The target is an SHSP domain-containing protein from the bacterial division TA06, and the chain used here may be one domain of it. Small heat shock proteins are chaperones that help keep unfolding proteins from clumping together.

Target sequence: MERDDILDDVNRMRNEVEALFEDFFRFQHSLALAGGHVWRPSADCYETKAHIVIIMELAGVAAEDVEVFASARALTVRGTRRDLTPRERHRNYHKMEINFGDFEQVIPFWCSVDIDDLETSLDRGILTIRMPKEGSRPQPRTIDIE

The site is a mixed surface. The strands supply V66 to A70, R78 to T80, D102, T120 to L122 and L127, while the loops add G35, G36, A63 to D65, R82 and I115 to L118. Greasy patches of valine, phenylalanine and leucine therefore sit beside acidic residues, with a few arginines nearby.

The binder is an antibody Fv, numbered sequentially along each chain rather than by an antibody scheme.

Starting heavy and light chains: VH: QVQLQHSGGGLEQPGGSLRISCAASGFNVKNGGFSWVRQAPGKGLQWVSTIGNVGNFKHYADSVRGRFTVSRDTSKNMVYLQMNSLRVEDTALYYCVKGIYGFGFWGQGTLVTVSS VL: DIQMTQSPATLSVSPGETVTLSCRASQSIGNHLAWYRHKAGQAPMILVSGASNLASGAPARFSGSGYGTEFTLTITSLQSEDFAVYYCLQYYSISTTFGQGTKVEVK

Backbone model:
């Protein structure tokens, strides 16, 4: 098998895996969109020399009610914010802007990212997600190319 | 292909221990959370445990809390359910499922039988 | 734990019929309810989340409704693959629970 054939096979496999993840993420995303009850958390994205960083506002969301998915093309954050309002027999709302229930945010990547090295934290309602840029760190446990 | 492959099921005595496993292929187990769901013979589905990927939280059904431990090993790309102090009512087909609420892909299941 | 009660336990129907399945929660769960179809020998399939949000890949003949404690799943024009057991799941509590299931079988 020629070297070009091997590279084509590797690229095909990577594309197939990425397509499967994107189908999985679209499935999750479609669950969120169909009812019109899904809200979208505010997010900022920035990069450093070696990382992509995503920061998202999730006040009142417990860590057990959120999960992060990454594909080669995008990061998806989904989960639910439970209704924390006091239980009252009758409520006469004069202002109603806080979103509860299921949420989803999708952030497209602007560069190649090592999605296998995803790190997350949730602190005081701020979700932070870090991913190394592709080729910026050694990969000792997956493929030893050093 | 994206797959969840089960192993580690079998027969145990009440009070015994067993670890069942779920091998991920086609994706890294850091990517998203996982749930364990079981189905006893002739019964419905029962959620057992969840492991998340935000803060790596773990949750358990009341019926297994203190006896079962969910974990993941990113170096082996595996999700585990360690089952201690087994009871006859733990007899079931155990599924690992992608997602913290079980909305994703399901494995084929592995049978755990607990009897004297 | 929040208990989920499904009715009827068994429903005998012919292909092409429209059916409605019910699920009741022991306390308000808002819209945090999902529906699954489980055919023998296959993994369960999600149909609906958020009480009314049709899952990607779920057939359009499925629709869910409800809020609080009372929920329904409607299947229009039953197909052969729809003869299965249906489960509701509450995810309002961290300790999620399934209903006991409704078996839909061919008459």
């Amino acid at each position: 098998m020629e070297r070009d054939d091997i590279l084509d096979d590797v690229n095909r496999m990577r594309n197939e895996v990425e397509a499967l993840f994107e189908d999985f993420f679209r499935f999750q995303h479609s669950l969120a969109l169909a009812g019109g009850h899904v809200w979208r958390p505010s997010a900022d994205c920035y990069e450093t020399k070696a990382h992509i960083v995503i920061i998202m506002e999730l006040a009142g969301v417990a860590a057990e009610d959120v999960e992060v998915f990454a594909s080669a093309r995008a990061l998806t954050v989904r989960g639910t914010r439970r209704d924390l309002t006091p239980r009252e027999r009758h409520r006469n709302y004069h202002k109603m802007e806080i979103n509860f229930g299921d949420f989803e945010q999708v952030i497209p990547f602007w560069c190649s990212v090592d999605i296998d090295d995803l790190e997350t934290s949730l602190d005081r309602g701020i979700l932070t997600i870090r991913m190394p840029k592709e080729g910026s760190r050694p990969q000792p446990r997956t493929i030893d190319i050093e | 292909q994206v797959q969840l492959q089960h192993s580690g099921g079998g027969l145990e005595q009440p009070g015994g221990s067993l670890r069942i496993s779920c091998a991920a292929s086609g994706f890294n187990v850091k990517n998203g959370g996982f749930s364990w769901v079981r189905q006893a013979p002739g019964k419905g589905l029962q959620w057992v445990s969840t492991i998340g990927n935000v803060g790596n939280f773990k949750h358990y059904a009341d019926s297994v809390r203190g006896r079962f431990t969910v974990s993941r090993d990113t170096s082996k790309n595996m999700v585990y359910l360690q089952m201690n102090s087994l009871r006859v009512e733990d007899t079931a087909l155990y599924y690992c499922v992608k997602g913290i609420y079980g909305f994703g892909f399901w494995g084929q299941g592995t049978l755990v039988t607990v009897s004297s | 734990d929040i208990q989920m009660t499904q009715s009827p336990a068994t429903l005998s129907v012919s292909p092409g019929e429209t059916v409605t399945l019910s699920c009741r929660a022991s306390q308000s769960i808002g819209n945090h309810l999902a529906w699954y179809r489980h055919k023998a020998g296959q993994a369960p399939m999600i149909l609906v989340s958020g009480a009314s949000n049709l899952a990607s890949g779920a057939p359009a003949r499925f629709s869910g409704s409800g809020y609080g404690t009372e929920f329904t799943l409607t299947i229009t024009s039953l197909q052969s693959e729809d003869f299965a057991v249906y489960y509701c799941l509450q995810y309002y509590s961290i300790s999620t629970t399934f209903g006991q299931g409704t078996k839909v079988e061919v008459k």

At the start, heavy-chain K30 formed a salt bridge with target D117, heavy-chain G32 paired with target V68 backbone to backbone, and heavy-chain I100 packed against target D65, V66 and E67. The light chain sat near target T80, R82 and D102. The structures and binding outcomes described here all came from a structure prediction model; none was measured.

The first variant carried light-chain N53T, in CDR-L2, and was predicted to bind about as well as the start, so the start remained the best design so far. N53 had only slight contact with target G35 to V38, and T53 kept just a faint touch on G36. The side chain probably matters little because it had so little contact to lose.

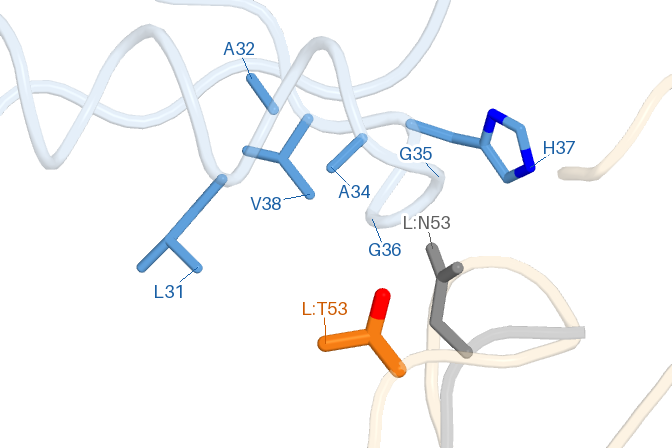
Close-up of light-chain N53T, with the old side chain gray, the new one orange and target residues G35, G36, H37 and V38 among those in blue. These views use one predicted model apiece and draw its polar contacts as dashes; a bond that most other predictions lack is treated as absent in the text.

The next variant combined two heavy-chain mutations, F57A in CDR-H2 and Y101F in CDR-H3. It was predicted to bind better and became the best design so far. A57 still touched target A63 and E64, as F57 had. Y101 had hydrogen bonds to target D65 and R82; F101 gave these up and packed on D65, G79 and T80 instead. Heavy-chain N53 also gained packing on V68. Losing a hydroxyl makes residue 101 greasier, which may suit packing there, but the gain belongs to the pair and cannot be divided between them.

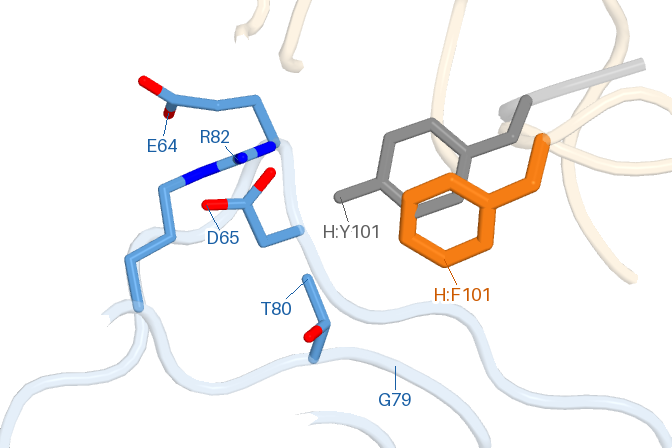
Close-up of heavy-chain Y101F beside target residues D65, G79, T80 and R82.

Heavy-chain N28S and N31Q, both in CDR-H1, were then tried together. The pair was predicted to weaken binding and was not kept. S28 still packed on target D116, as N28 had. Q31 kept N31's packing on F69 and A70 and its hydrogen bond to the backbone of A70, and added one to the backbone of I115. Elsewhere, heavy-chain F101 lost its packing on D65. The contacts at the mutated positions do not explain the drop, and neither mutation can be singled out.

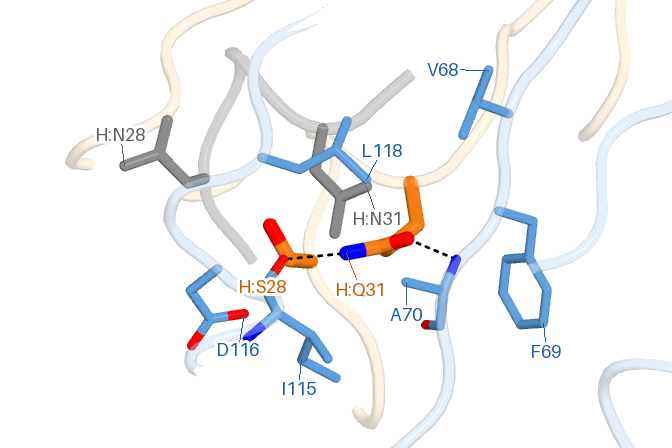
Close-up of heavy-chain N28S and N31Q beside target residues F69, A70, I115 and D116.

Heavy-chain F101L, in CDR-H3, was predicted to be badly damaging, with a large loss of affinity, and was dropped. F101 had packed on target D65, G79 and T80, whereas L101 reached only G79. Leucine is smaller and lacks the flat aromatic ring, which probably left this part of the surface poorly covered.

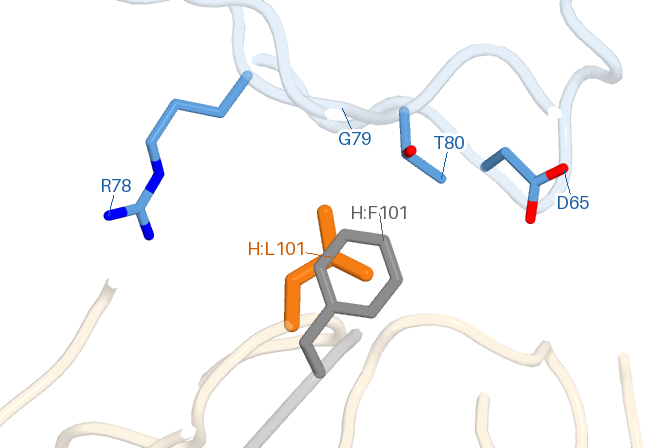
Close-up of heavy-chain F101L beside target residues D65, G79 and T80.

Heavy-chain I100F, the neighboring position in CDR-H3, was expected to reduce affinity, and I100 stayed. I100 had packed on target D65, V66 and E67, with a backbone hydrogen bond to E67. F100 packed on all three and on E64 as well, and heavy-chain K30 gained packing on D116, but heavy-chain F101 lost its contact with D65. One likely reason is bulk: the larger ring may have disturbed its neighbor.

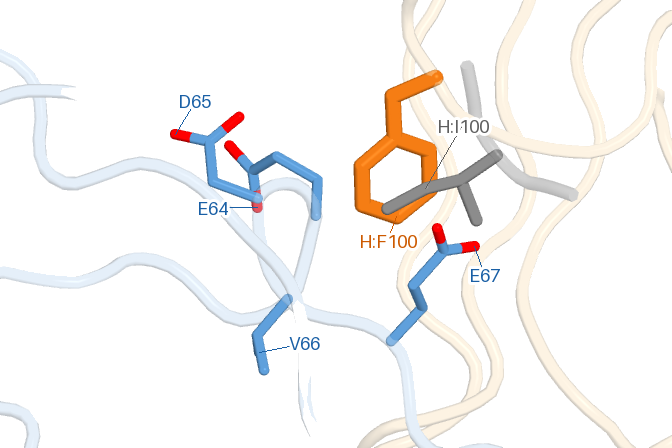
Close-up of heavy-chain I100F beside target residues E64, D65, V66 and E67.

Heavy-chain H59T, in CDR-H2, was predicted to be advantageous, and this variant became the best design so far. H59 had both packed on target E64 and hydrogen-bonded to it; T59 kept only the packing. On paper that is a loss, so the listed contacts do not explain the gain.

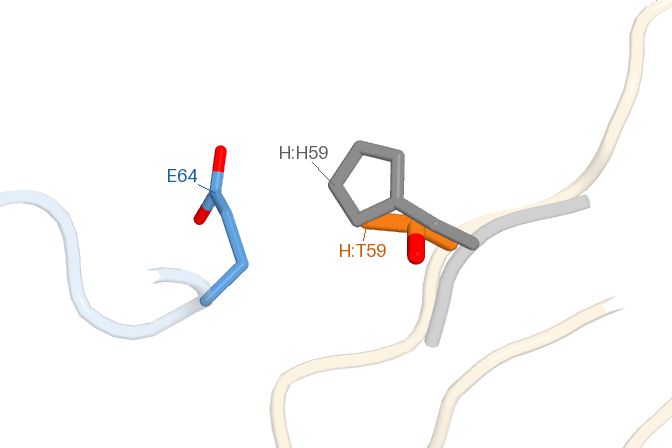
Close-up of heavy-chain H59T beside target residue E64.

Heavy-chain G33T, in CDR-H1, was paired with light-chain Y92R, in CDR-L3. Together they were predicted to bind worse and were set aside. G33 had offered a backbone hydrogen bond to target E67; T33 packed on E67 without it. R92 kept the backbone hydrogen bond that Y92 made to target R82, but brought a positive charge close to that arginine. Either the lost bond or the like charges could have contributed, and this variant cannot separate them.

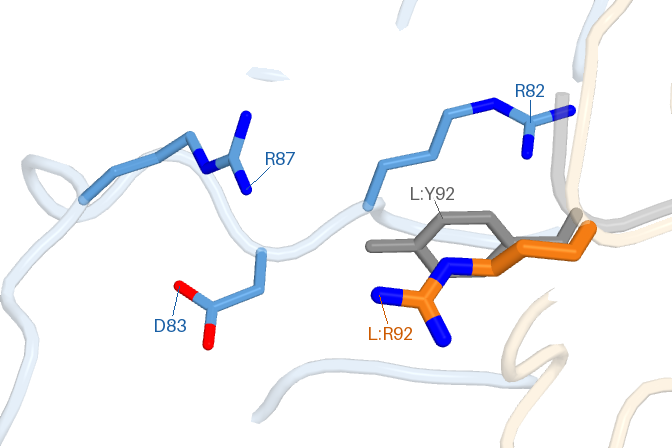
Close-up of light-chain Y92R beside target residues R82, D83 and R87.

Heavy-chain G33H, tested alone, was also expected to reduce affinity, so G33 remained. H33 kept the backbone hydrogen bond to target E67, packed on that residue, and added side-chain hydrogen bonds to the backbone of E64 and V66. More contacts did not mean better predicted binding. Glycine has no side chain, so the likeliest cost was making room for a large one.

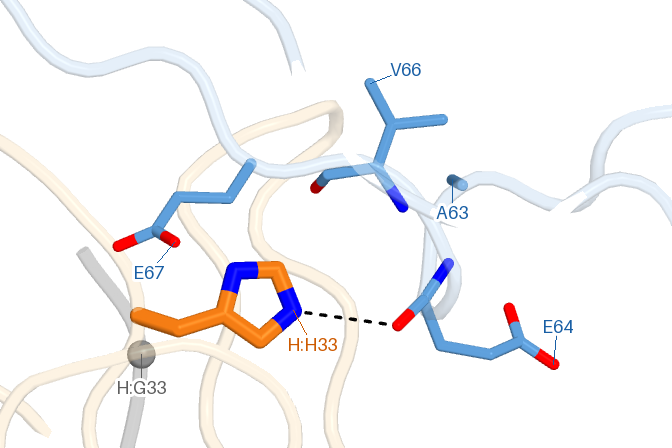
Close-up of heavy-chain G33H beside target residues A63, E64, V66 and E67.

Heavy-chain A57L and light-chain Y92N came next as a pair, which was predicted to weaken binding and was not carried forward. L57 packed on target A63 and E64, just as A57 had, and N92 kept the backbone hydrogen bond to R82. Heavy-chain K30 gained a hydrogen bond to the backbone of D116, while heavy-chain T59 lost its packing on E64. The larger leucine may have crowded T59, but the pairing leaves the cause open.

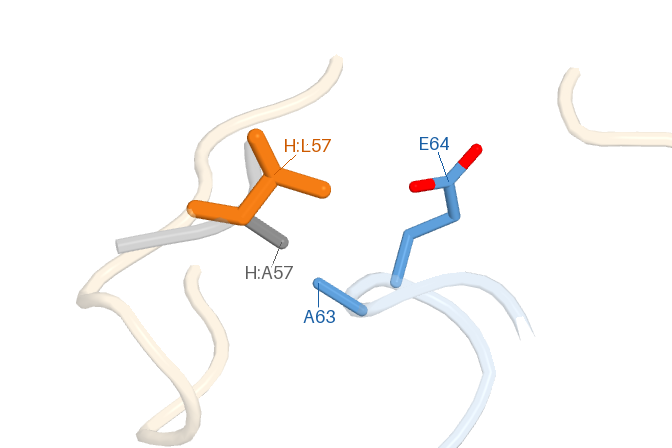
Close-up of heavy-chain A57L beside target residues A63 and E64.

Heavy-chain G99N and I100F, adjacent in CDR-H3, were predicted to bind worse together, leaving the best design so far unchanged. G99 had only brushed target E67, and N99 did the same. I100 had packed on V66 and E67 and made a backbone hydrogen bond to E67; F100 lost all of that and packed on F69 instead, while heavy-chain F101 lost G79. The bulkier ring seems to have settled elsewhere. I100F had also looked unfavorable alone, though before H59T was in place, so the share due to G99N is unknown.

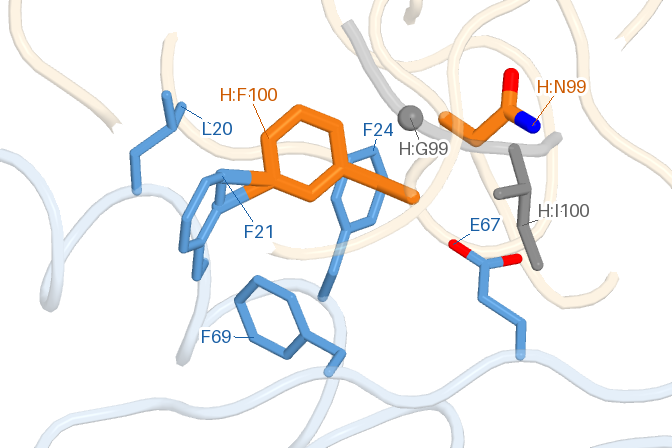
Close-up of heavy-chain G99N and I100F, with the old binder laid onto the new pose, beside target residues E67 and F69.

Light-chain Y92D, in CDR-L3, was predicted to be tolerated, with essentially no change in binding, and was not adopted. Y92 and D92 made the same backbone hydrogen bond to target R82. Because the backbone provides that contact, the side chain probably has little influence, and even an acid near an arginine brought no predicted gain.

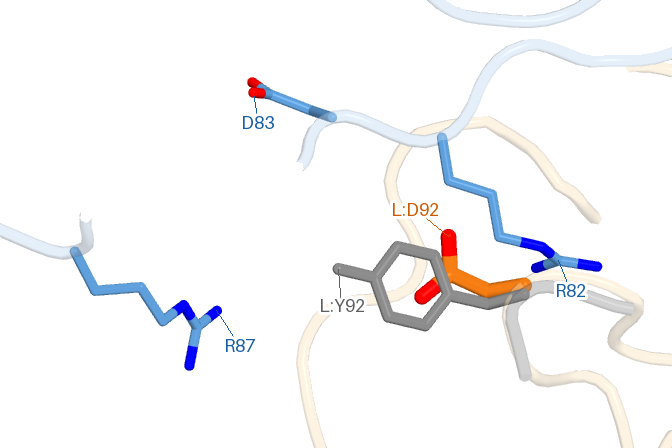
Close-up of light-chain Y92D beside target residues R82, D83 and R87.

Heavy-chain A57K, in CDR-H2, and I100N, in CDR-H3, were predicted to be damaging as a pair and were rejected. K57 kept A57's packing on target E64 but lost A63. N100 gained side-chain hydrogen bonds to the backbone of E64 and V66 and still packed on E67, but gave up I100's packing on V66 and its backbone hydrogen bond to E67. Trading a greasy side chain for a polar one may have hurt beside V66, although A57K could share the blame.

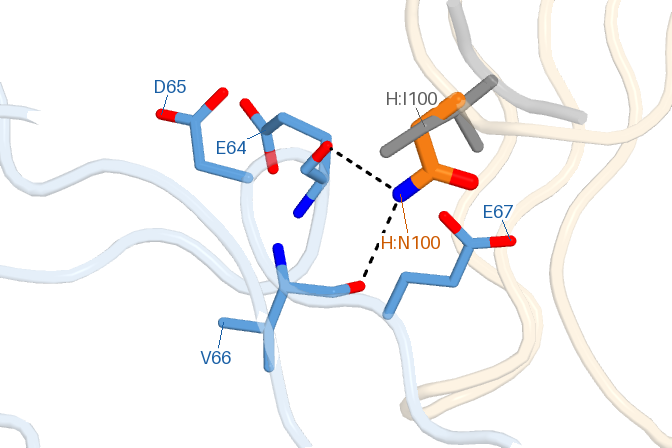
Close-up of heavy-chain I100N beside target residues E64, V66 and E67.

Heavy-chain I100T, on its own, was predicted to weaken binding too, and I100 was retained. T100 kept the backbone hydrogen bond to target E67 and the packing there, and added a side-chain hydrogen bond to E67. Heavy-chain F101 also picked up packing on E67. What disappeared was the packing on V66, so the smaller, more polar threonine probably gave up useful greasy contact.

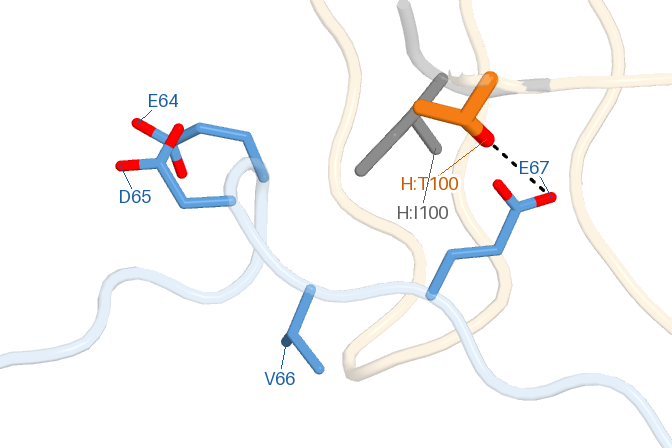
Close-up of heavy-chain I100T beside target residues V66 and E67.

Heavy-chain G32S, in CDR-H1, was expected to reduce affinity severely, and G32 was kept. G32 had paired with target V68, backbone to backbone; S32 lost that pairing and packed on F69. Heavy-chain N31 lost both its packing on F69 and its hydrogen bond to the backbone of A70, while heavy-chain K30 gained packing on L118. Even a small added side chain appears to have been too much here.

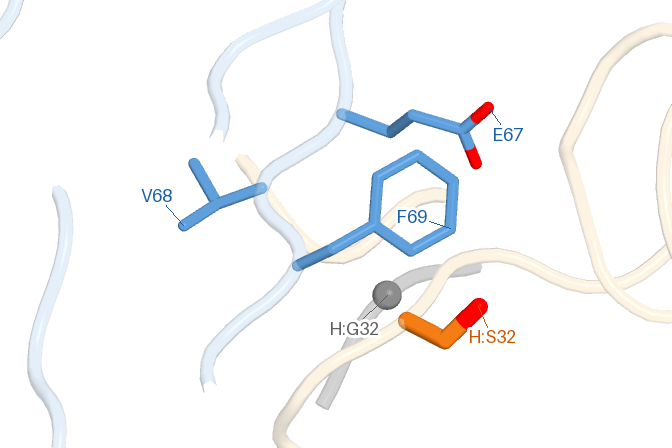
Close-up of heavy-chain G32S beside target residues V68 and F69.

Light-chain Y92Q, in CDR-L3, was predicted to leave binding about the same, and Y92 stayed. Q92 preserved the backbone hydrogen bond to target R82, the only contact listed for Y92. An uncharged polar side chain was evidently as acceptable to the model as the aromatic one.

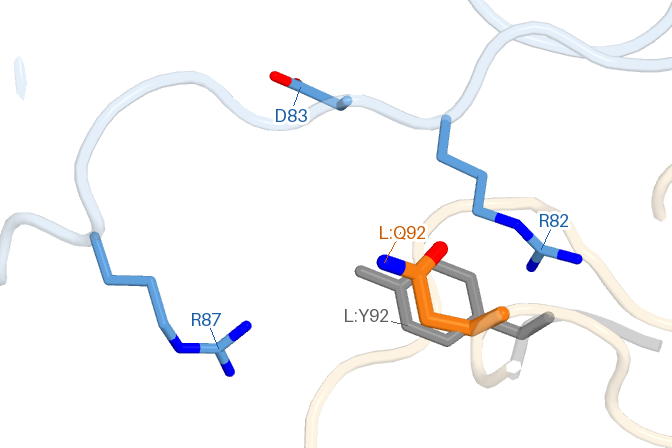
Close-up of light-chain Y92Q beside target residues R82, D83 and R87.

Heavy-chain G55N, in CDR-H2, was predicted to strengthen binding and became the best design so far. G55 had only grazed target T120. N55 packed on A63 and L122, and its side chain hydrogen-bonded to the backbone of L122. The likely benefit is a polar side chain that could reach a partner glycine could not.

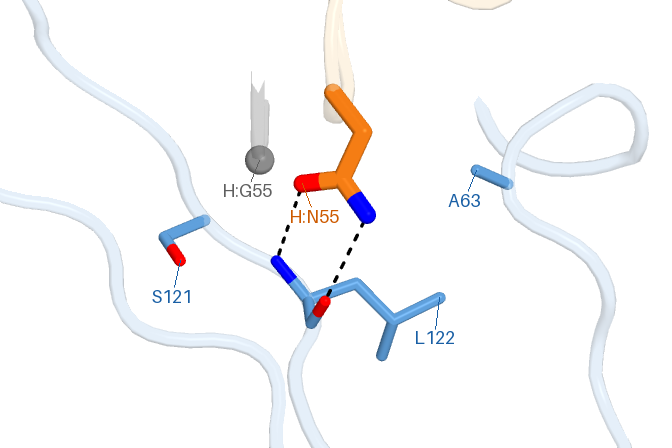
Close-up of heavy-chain G55N beside target residues A63 and L122.

Light-chain S95P, in CDR-L3, was predicted to be tolerated, with no real change, and was not carried forward. Neither S95 nor P95 had a steady contact with the target, which probably explains the indifference.

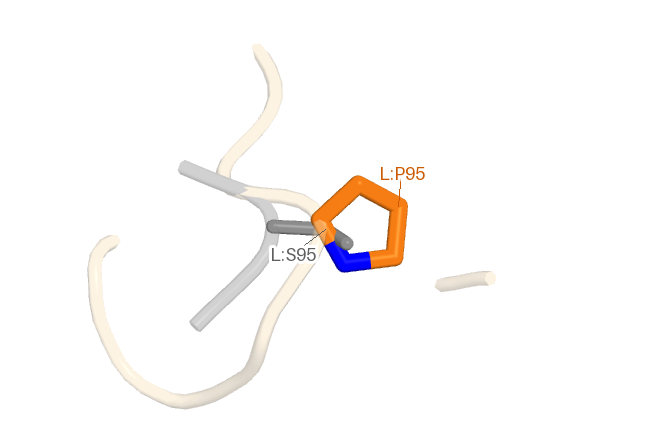
Close-up of light-chain S95P, with no target residue close enough to be drawn.

The overall best was therefore the variant carrying heavy-chain F57A, Y101F, H59T and G55N, predicted to bind far better than the start.

Final heavy and light chains: VH: QVQLQHSGGGLEQPGGSLRISCAASGFNVKNGGFSWVRQAPGKGLQWVSTIGNVNNAKTYADSVRGRFTVSRDTSKNMVYLQMNSLRVEDTALYYCVKGIFGFGFWGQGTLVTVSS VL: DIQMTQSPATLSVSPGETVTLSCRASQSIGNHLAWYRHKAGQAPMILVSGASNLASGAPARFSGSGYGTEFTLTITSLQSEDFAVYYCLQYYSISTTFGQGTKVEVK

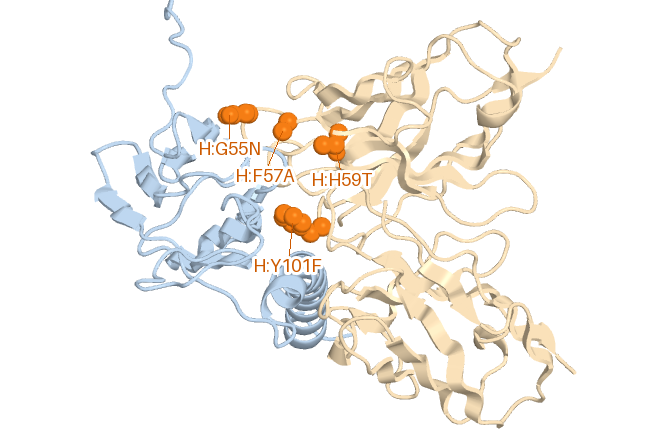
The whole final complex, with the target pale blue, the binder pale orange and the side chains that differ from the start shown as orange spheres.

The predictions favor a binder that leads with its heavy chain. In CDR-H1, they favor glycine at positions 32 and 33, where backbone contacts meet target V68 and E67. Serine at 32 was severely unfavorable and histidine at 33 was unfavorable, while threonine at 33 was tested only in a losing pair. N28 and N31 are best left alone for now, since their only test changed both.

In CDR-H2, asparagine at 55 is favored for reaching L122, and threonine over histidine at 59 facing E64, for reasons the contacts leave unclear. Alanine at 57 belonged to a winning pair, while leucine and lysine there appeared only in losing pairs, so a small residue is a reasonable but unproven choice.

In CDR-H3, position 100 favors isoleucine: phenylalanine and threonine each looked worse alone, and asparagine did so in a pair. Position 101 calls for an aromatic side chain against D65 and G79. Leucine was strongly unfavorable, but phenylalanine's edge over tyrosine was never isolated. In the light chain, position 92 tolerated aspartate and glutamine, and changes at 53 and 95 made little difference. The broader caution is to avoid filling the glycine positions of CDR-H1, and not to assume that an extra modelled contact means stronger binding.